A lone lysine is the only charged residue in the site considered here, a mostly greasy patch formed by a helix and neighbouring loops. The target is a polyketide cyclase from an unclassified Oleiphilus, possibly just one domain, and the binder is a nanobody. All structures and outcomes here are computed predictions, untested by experiment.

Target sequence: MSVNTIKMKQIFNAPVSEVFATLSDHNTFGKICGINMSRVVDGADGANGLGSVREIKIGILPGFEETITEFKPDEFIQYKITKGSPIKNHVGELRFSEEGGATTLDYTIELESKIPLTTSIISKGLEQGISKGLQKYAQSL

Starting nanobody: QVQLVESGGGLVQAGGSLRLSCAASGSIRKAFLTGWYRQAPGKQRELVAAILSNGFKEYADSVKGRFTLSRDNAKNTVYLQMNSLKPEDTAVYYCNVFVRDSYWGQGTQVTVSS

Predicted structure:
Amino acid sequence: MSVNTIKMKQIFNAPVSEVFATLSDHNTFGKICGINMSRVVDGADGANGLGSVREIKIGILPGFEETITEFKPDEFIQYKITKGSPIKNHVGELRFSEEGGATTLDYTIELESKIPLTTSIISKGLEQGISKGLQKYAQSL
Amino acid sequence: QVQLVESGGGLVQAGGSLRLSCAASGSIRKAFLTGWYRQAPGKQRELVAAILSNGFKEYADSVKGRFTLSRDNAKNTVYLQMNSLKPEDTAVYYCNVFVRDSYWGQGTQVTVSS
Repeated sequence: MSVNTIKMKQIFNAPVSEVFATLSDHNTFGKICGINMSRVVDGADGANGLGSVREIKIGILPGFEETITEFKPDEFIQYKITKGSPIKNHVGELRFSEEGGATTLDYTIELESKIPLTTSIISKGLEQGISKGLQKYAQSL
Repeated sequence: QVQLVESGGGLVQAGGSLRLSCAASGSIRKAFLTGWYRQAPGKQRELVAAILSNGFKEYADSVKGRFTLSRDNAKNTVYLQMNSLKPEDTAVYYCNVFVRDSYWGQGTQVTVSS
């Protein structure tokens, strides 16, 4: 069994309410990370909140879905794969904190690939893409 | 269904080069992952090189700088250019393509002599 953990840290020169609003919006988050992503089910207490679902499309693959399983405004988001994917055991966690008007994001992803011996390469590719997108967003602030 | 046929293997002296080809019966343009694996006698299969749908490529440490993976989407063919070959590169090489499921070729033998 080969589960990889990706750990990313990004500092944003903006208040946590602004950063959280941006990164919690599924469509905007997808654009930032360079991932074809759209919300397909609204959450109970807000379109992007708890129970909301986003579809991810990769090439010709049937879309797979991630569901928001924890949502604490300005603090924490957890999501899990809930439908189809070449990736299994995919859990993402975004932890936000604020100090001195700046926001720190600690973003952890656990995953395992269904494709033999590819978990490491897939993890590296995902980490590079997400980190680059987050860095670009941070620079725009 | 996608069928994969590998070719380009053979016997080569150490320091030489080979180019492996993997012809697919269907489109590989938007495959999530395309890769080459190898298995030497008595050893476990290992990933040699892979390319993800977003263009990210990675290679096993043992082949970095010597092997190059590429795709020709018009020909539905994946290539592995192997340079500076060593006896430890001797193995059966397998092509793998993941579109909606994982598809494998039958393998092509590469033998590197001293």

Residues are numbered sequentially along each chain, not by an antibody scheme. Each candidate is built on and compared with the template, the best design so far.

## Candidate 1: positions 33 and 52

Problem: The binder's L33 (CDR1) rests on target I115, T118 and I122, and its L52 (CDR2) on I122. Would ordering L to I at position 33 with L to V at position 52 give a better predicted binder?

Solution: No, a worse one, with no reliable pose. Both new side chains branch near the backbone and may fit poorly, but their effects cannot be separated.

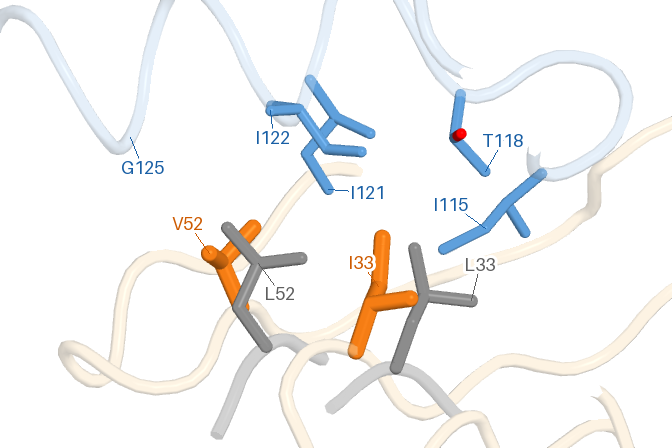
L to I at position 33 and L to V at position 52 near target I115, T118 and I122, with old side chains gray, new ones orange and target residues blue. These views use one predicted model apiece and draw its polar contacts as dashes; the text follows the consensus of the predictions, so the two can differ.

## Candidate 2: positions 29 and 31

Problem: The binder's R29 and A31, in CDR1, make no lasting target contact. Would R to D at position 29 with A to P at position 31 hurt the predicted grip?

Solution: No, it improves, and this becomes the template. D29 lies against target G59 and L61 and hydrogen-bonds to the backbone of I60 and L61. P31 grazes target I58, while the binder's K30 leaves G59. Aspartate suits exposed backbone NH groups and proline may steady the loop, though either could account for the gain.

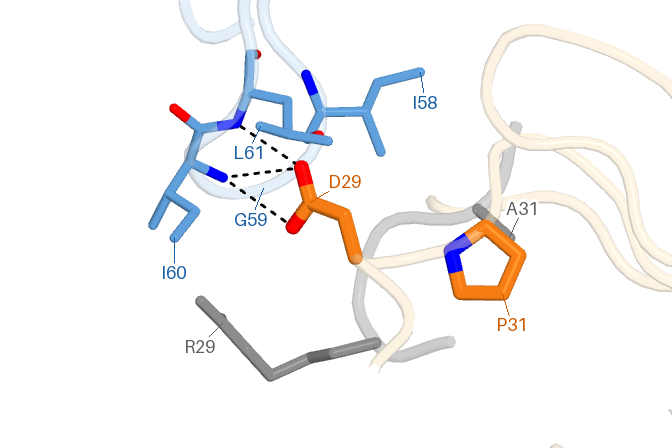
R to D at position 29 and A to P at position 31 beside target I58 to L61, with the old binder laid onto the new pose.

## Candidate 3: position 31

Problem: The binder's P31 only brushes target I58. Would dropping P to S at position 31 from the panel mean missing a better binder?

Solution: No, predicted binding declines. Serine still brushes I58 and the binder's R100 gains target P62, but D29 loses both hydrogen bonds and its packing on L61. Proline's ring may hold CDR1 in shape for those bonds.

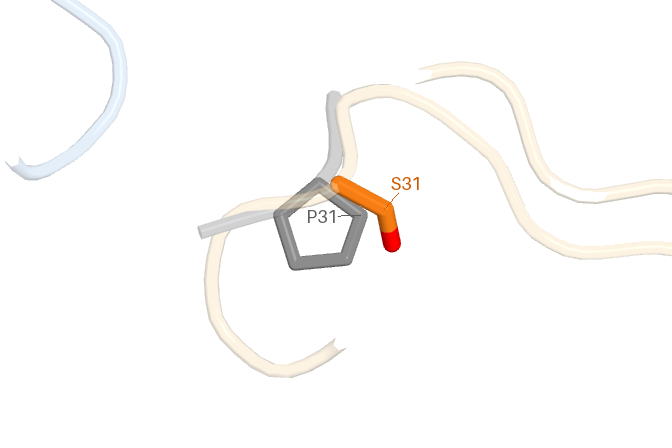
P to S at position 31, with no target residue near enough to draw.

## Candidate 4: positions 29 and 98

Problem: The binder's D29 bonds to the backbone of target I60 and L61, and its F98 (CDR3) sits on target P86 and I115. Would D to S at position 29 with F to L at position 98 make a better binder?

Solution: No, it is predicted to be far worse and has no dependable pose. Losing the carboxylate, the ring or both could be responsible.

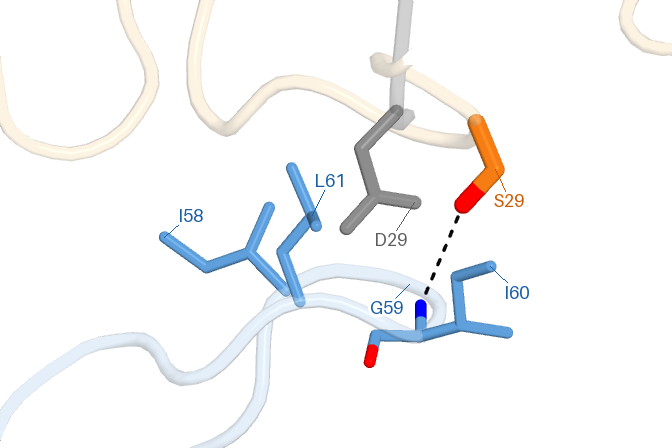
D to S at position 29 beside target I58, G59, I60 and L61.

## Candidate 5: positions 30 and 98

Problem: The binder's K30 leans on target I58, and its F98 on P86 and I115. Would K to S at position 30 with F to L at position 98 loosen the grip?

Solution: Yes, predicted binding weakens greatly, again without a trustworthy pose. Leucine at 98 is common to this candidate and the previous one, which casts suspicion on it without isolating it.

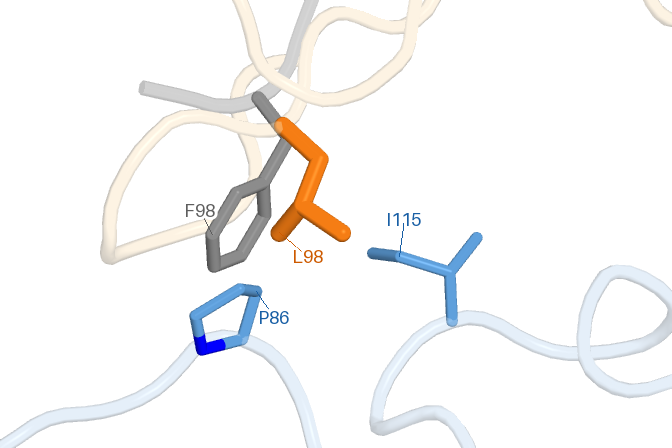
F to L at position 98 beside target P86 and I115.

## Candidate 6: position 98

Problem: The binder's F98 spans target P86 and I115. Would leaving out F to I at position 98 mean missing a better binder?

Solution: No, predicted binding falls sharply, and the placement is uncertain. Isoleucine is also hydrophobic, so the ring's size and flat face probably matter.

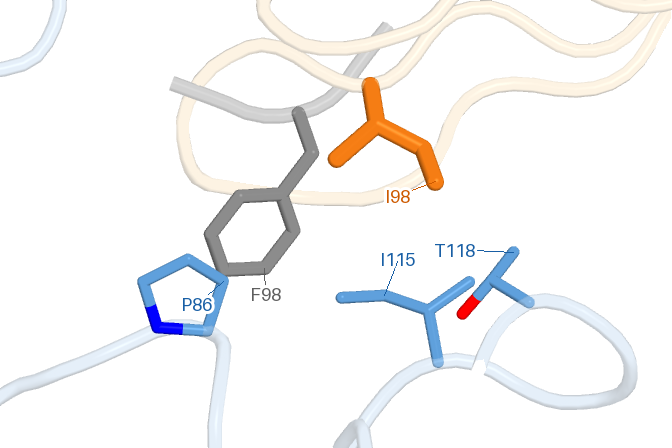
F to I at position 98 near target P86, I115 and T118.

## Candidate 7: position 52

Problem: In this template, the binder's L52 touches target I121 and I122. Would ordering L to M at position 52 give a better binder?

Solution: Yes, the prediction improves, and this becomes the template. M52 keeps I122 and trades I121 for G125. A slender, flexible chain can plausibly settle where glycine leaves room on the target helix.

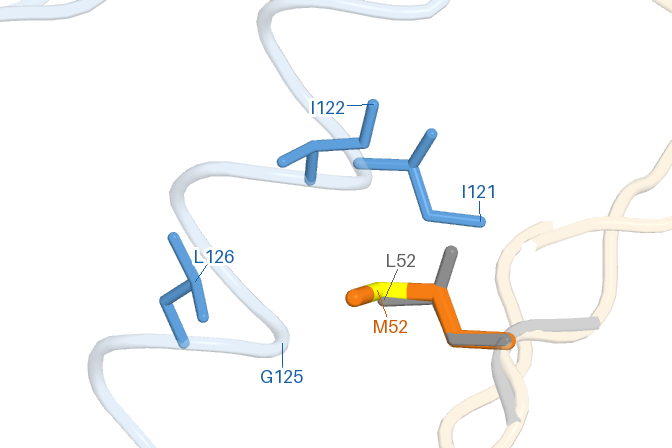
L to M at position 52 beside target I121, I122, G125 and L126.

## Candidate 8: position 33

Problem: The binder's L33 nestles against target I115, T118 and I122. Would L to I at position 33 hurt the grip?

Solution: No, predicted binding holds about steady, and the template keeps leucine. I33 gives up I115 but retains T118 and I122, apparently enough hydrophobic cover. This hints that candidate 1 suffered from the valine or the pairing, although its template differed.

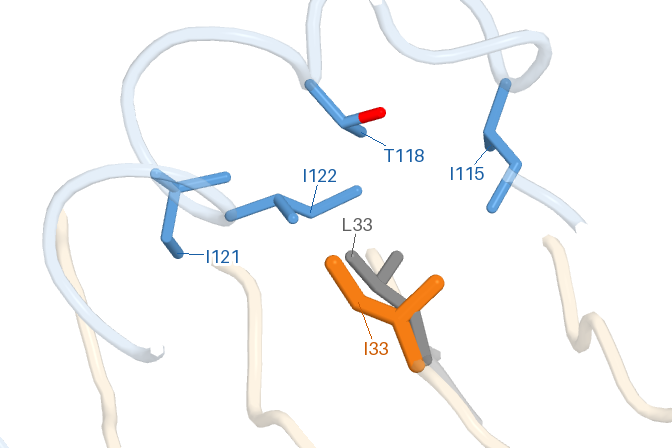
L to I at position 33 beside target I115, T118, I121 and I122.

## Candidate 9: position 31

Problem: The binder's P31 makes glancing contact with target I58. Would skipping P to A at position 31 mean missing a better binder?

Solution: No, this return to the starting residue lowers predicted binding. A31 still skims I58, and the binder's K30 and V99 pick up target G59 and L61 respectively, but D29 loses G59 and both hydrogen bonds. Proline therefore appears to contribute by positioning D29.

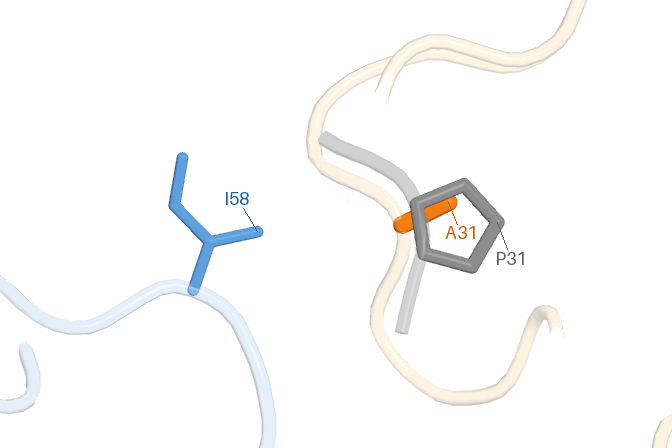
P to A at position 31 near target I58.

## Candidate 10: position 33

Problem: The binder's L33 is ringed by target I115, T118 and I122. Would L to K at position 33 yield a better binder?

Solution: No, the prediction is far worse, with no credible pose. Lysine would probably bury a charge in a greasy spot that offers no acidic partner.

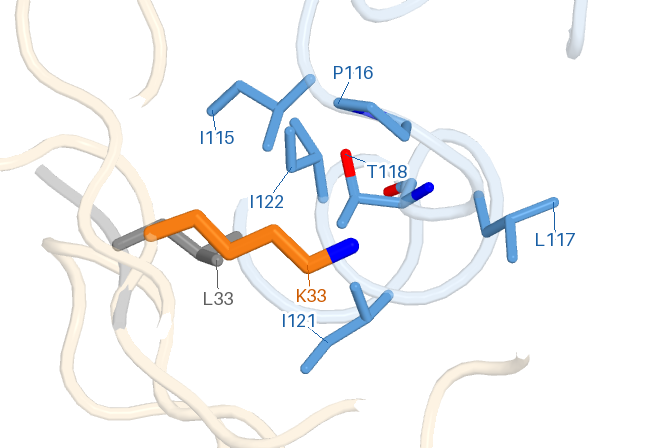
L to K at position 33 near target I115, T118 and I122, with the variant laid onto the earlier design's pose.

## Candidate 11: position 31

Problem: The binder's P31 lightly touches target I58. With M52 now in the template, would P to S at position 31 hurt the grip?

Solution: Yes, and this time the predicted loss is large. S31 keeps the light touch, while D29 loses G59 and both hydrogen bonds. A looser loop is again the likely cause, though the contacts do not explain the steeper drop.

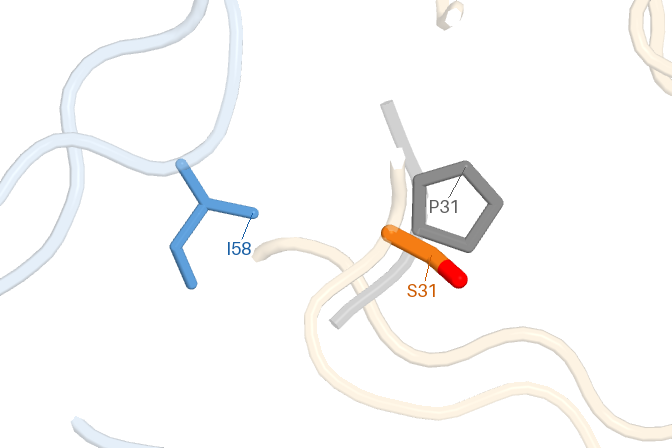
P to S at position 31 near target I58.

## Candidate 12: position 56

Problem: The binder's F56 (CDR2) lies along target I121, K124, G125 and Q128. Would dropping F to I at position 56 mean missing a better binder?

Solution: No, predicted binding declines steeply. I56 reaches only G125 and Q128. The broad ring seems needed to cover successive turns of the helix.

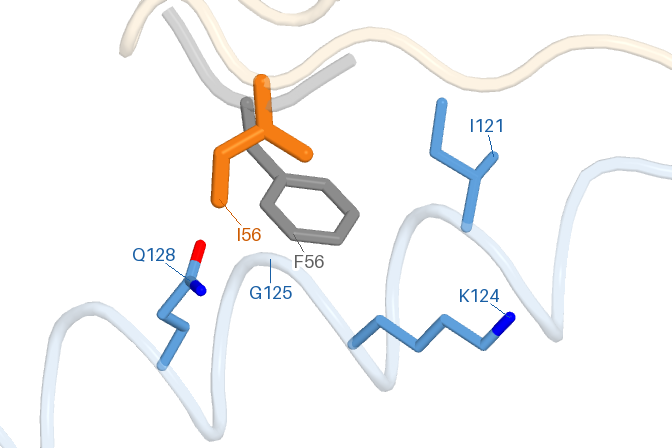
F to I at position 56 beside target I121, K124, G125 and Q128.

## Candidate 13: position 32

Problem: The binder's F32 (CDR1) contacts target I58, P86, I115 and I122. Would ordering F to I at position 32 give a better binder?

Solution: No, a much worse one is predicted. I32 keeps I58 and P86 but loses I115 and I122. It is probably too short to fill the space between the target's loops and helix.

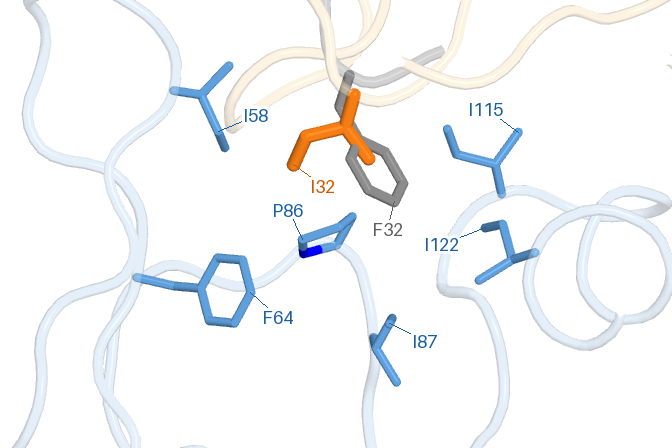
F to I at position 32 among target I58, F64, P86, I87, I115 and I122.

## Candidate 14: position 29

Problem: The binder's D29 packs against target G59 to L61 and bonds to the backbone of I60 and L61. Would D to S at position 29, on its own, hurt the grip?

Solution: Yes, predicted binding weakens. S29 merely grazes G59 and I60, and the hydrogen bonds are gone. Even with P31 present, a short hydroxyl apparently cannot replace the carboxylate's two oxygens.

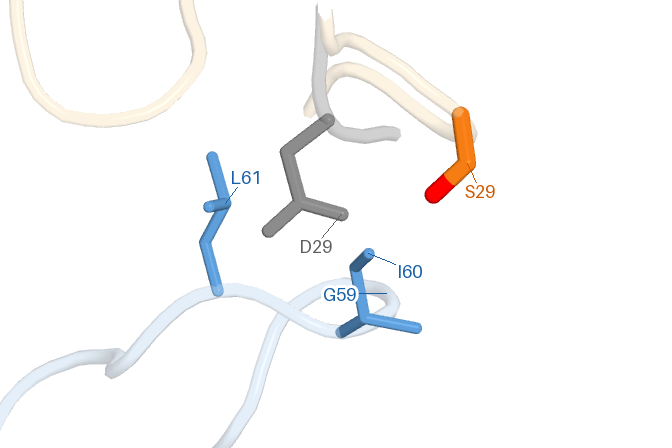
D to S at position 29 beside target G59, I60 and L61.

## Candidate 15: position 100

Problem: The binder's R100 (CDR3) hydrogen-bonds to the backbone of target P62. Would omitting R to S at position 100 mean missing a better binder?

Solution: No, predicted binding drops. S100 makes no consistent target contact, presumably because it lacks arginine's reach to the backbone carbonyl.

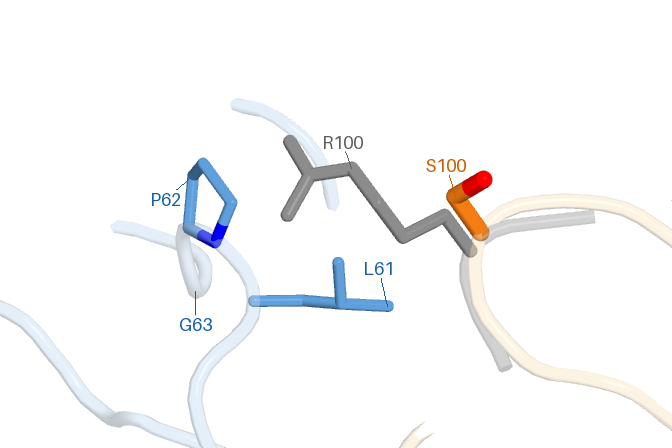
R to S at position 100 near target L61, P62 and G63.

## Candidate 16: position 98

Problem: The binder's F98 covers target P86 and I115. Would F to G at position 98 make a better binder?

Solution: No, it is predicted to be far worse. G98 scarcely reaches I115. Elsewhere in the binder, F32 loses I115 and D29 loses hold of L61, although M52 gains target L126. The ring may support neighbouring contacts as well as making its own.

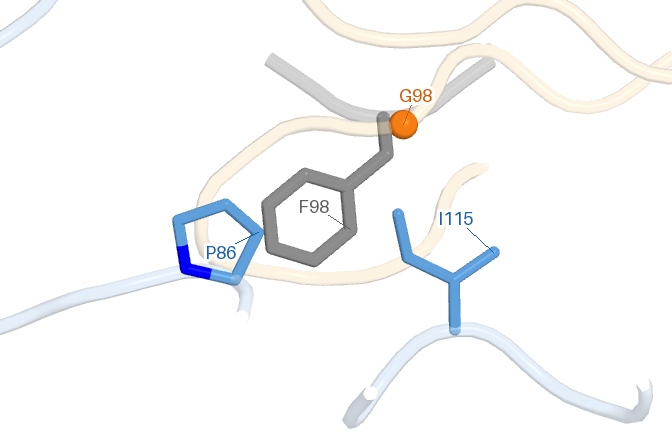
F to G at position 98 beside target P86 and I115.

## Candidate 17: position 58

Problem: The binder's E58 (CDR2) rests on target I121 and K124 and forms a salt bridge with that lysine. Would E to D at position 58 hurt the grip?

Solution: No, predicted binding improves, and this becomes the template. D58 keeps I121 and the salt bridge but no longer packs against K124, while the binder's L47 gains target T118. The shorter acid may allow a snugger fit with less flexibility to lose.

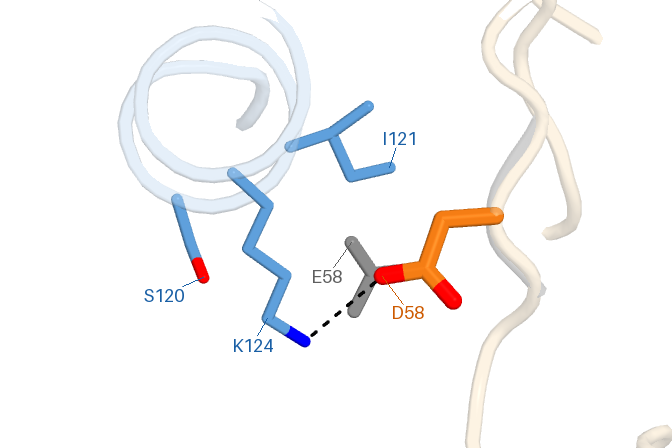
E to D at position 58 beside target S120, I121 and K124.

## Candidate 18: position 52

Problem: The binder's M52 sits on target I122 and G125. Would passing over M to F at position 52 mean missing a better binder?

Solution: No, predicted binding is far weaker. F52 touches I121 and I122 but not G125. The binder's K30 loses target I58, its R100 loses the bond to P62, and its K64 comes near the like-charged target K124. The rigid ring probably shifts the whole nanobody.

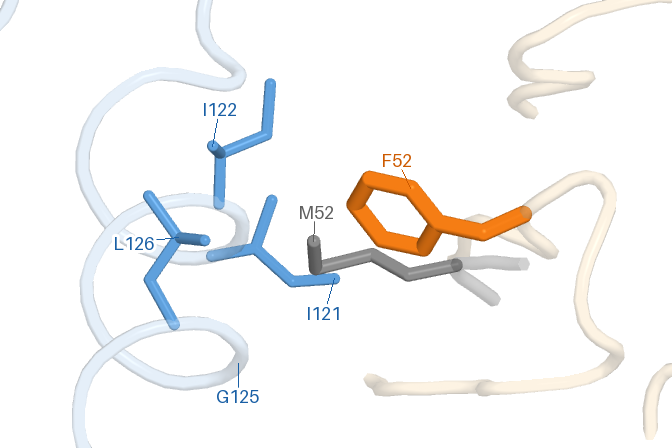
M to F at position 52 beside target I121, I122, G125 and L126.

## What this target wants

The best design is candidate 17, which carries R to D at position 29, A to P at position 31, L to M at position 52 and E to D at position 58. It is predicted to bind far better than the start, with a confidently modelled interface.

Final nanobody: QVQLVESGGGLVQAGGSLRLSCAASGSIDKPFLTGWYRQAPGKQRELVAAIMSNGFKDYADSVKGRFTLSRDNAKNTVYLQMNSLKPEDTAVYYCNVFVRDSYWGQGTQVTVSS

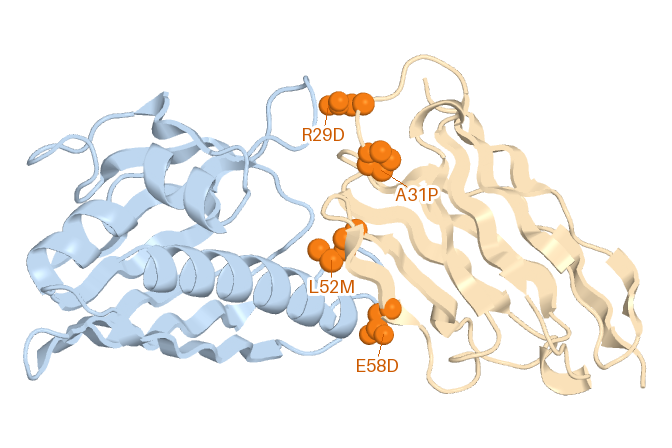
The whole final complex, with the target pale blue, the binder pale orange and side chains that differ from the start as orange spheres.

The predictions favor a hydrophobic core built on the binder's F32, F56 and F98. The rings at 32 and 98 share target P86 and I115, while the one at 56 covers the helix. Binder position 33 takes leucine or isoleucine, and position 52 does best with flexible methionine. The binder's framework residues Y37, L47 and W104, never mutated here, cover target P116 to T118.

Around that core, the predictions favor well-placed polar groups on the binder: D29, apparently steadied by P31, for the backbone of target I60 and L61; R100 for the backbone of P62; and the short acid D58 for target K124. They argue against shrinking any of the three rings, putting lysine at 33 or a bulky ring at 52, replacing the proline at 31, or cutting 29 or 100 back to serine.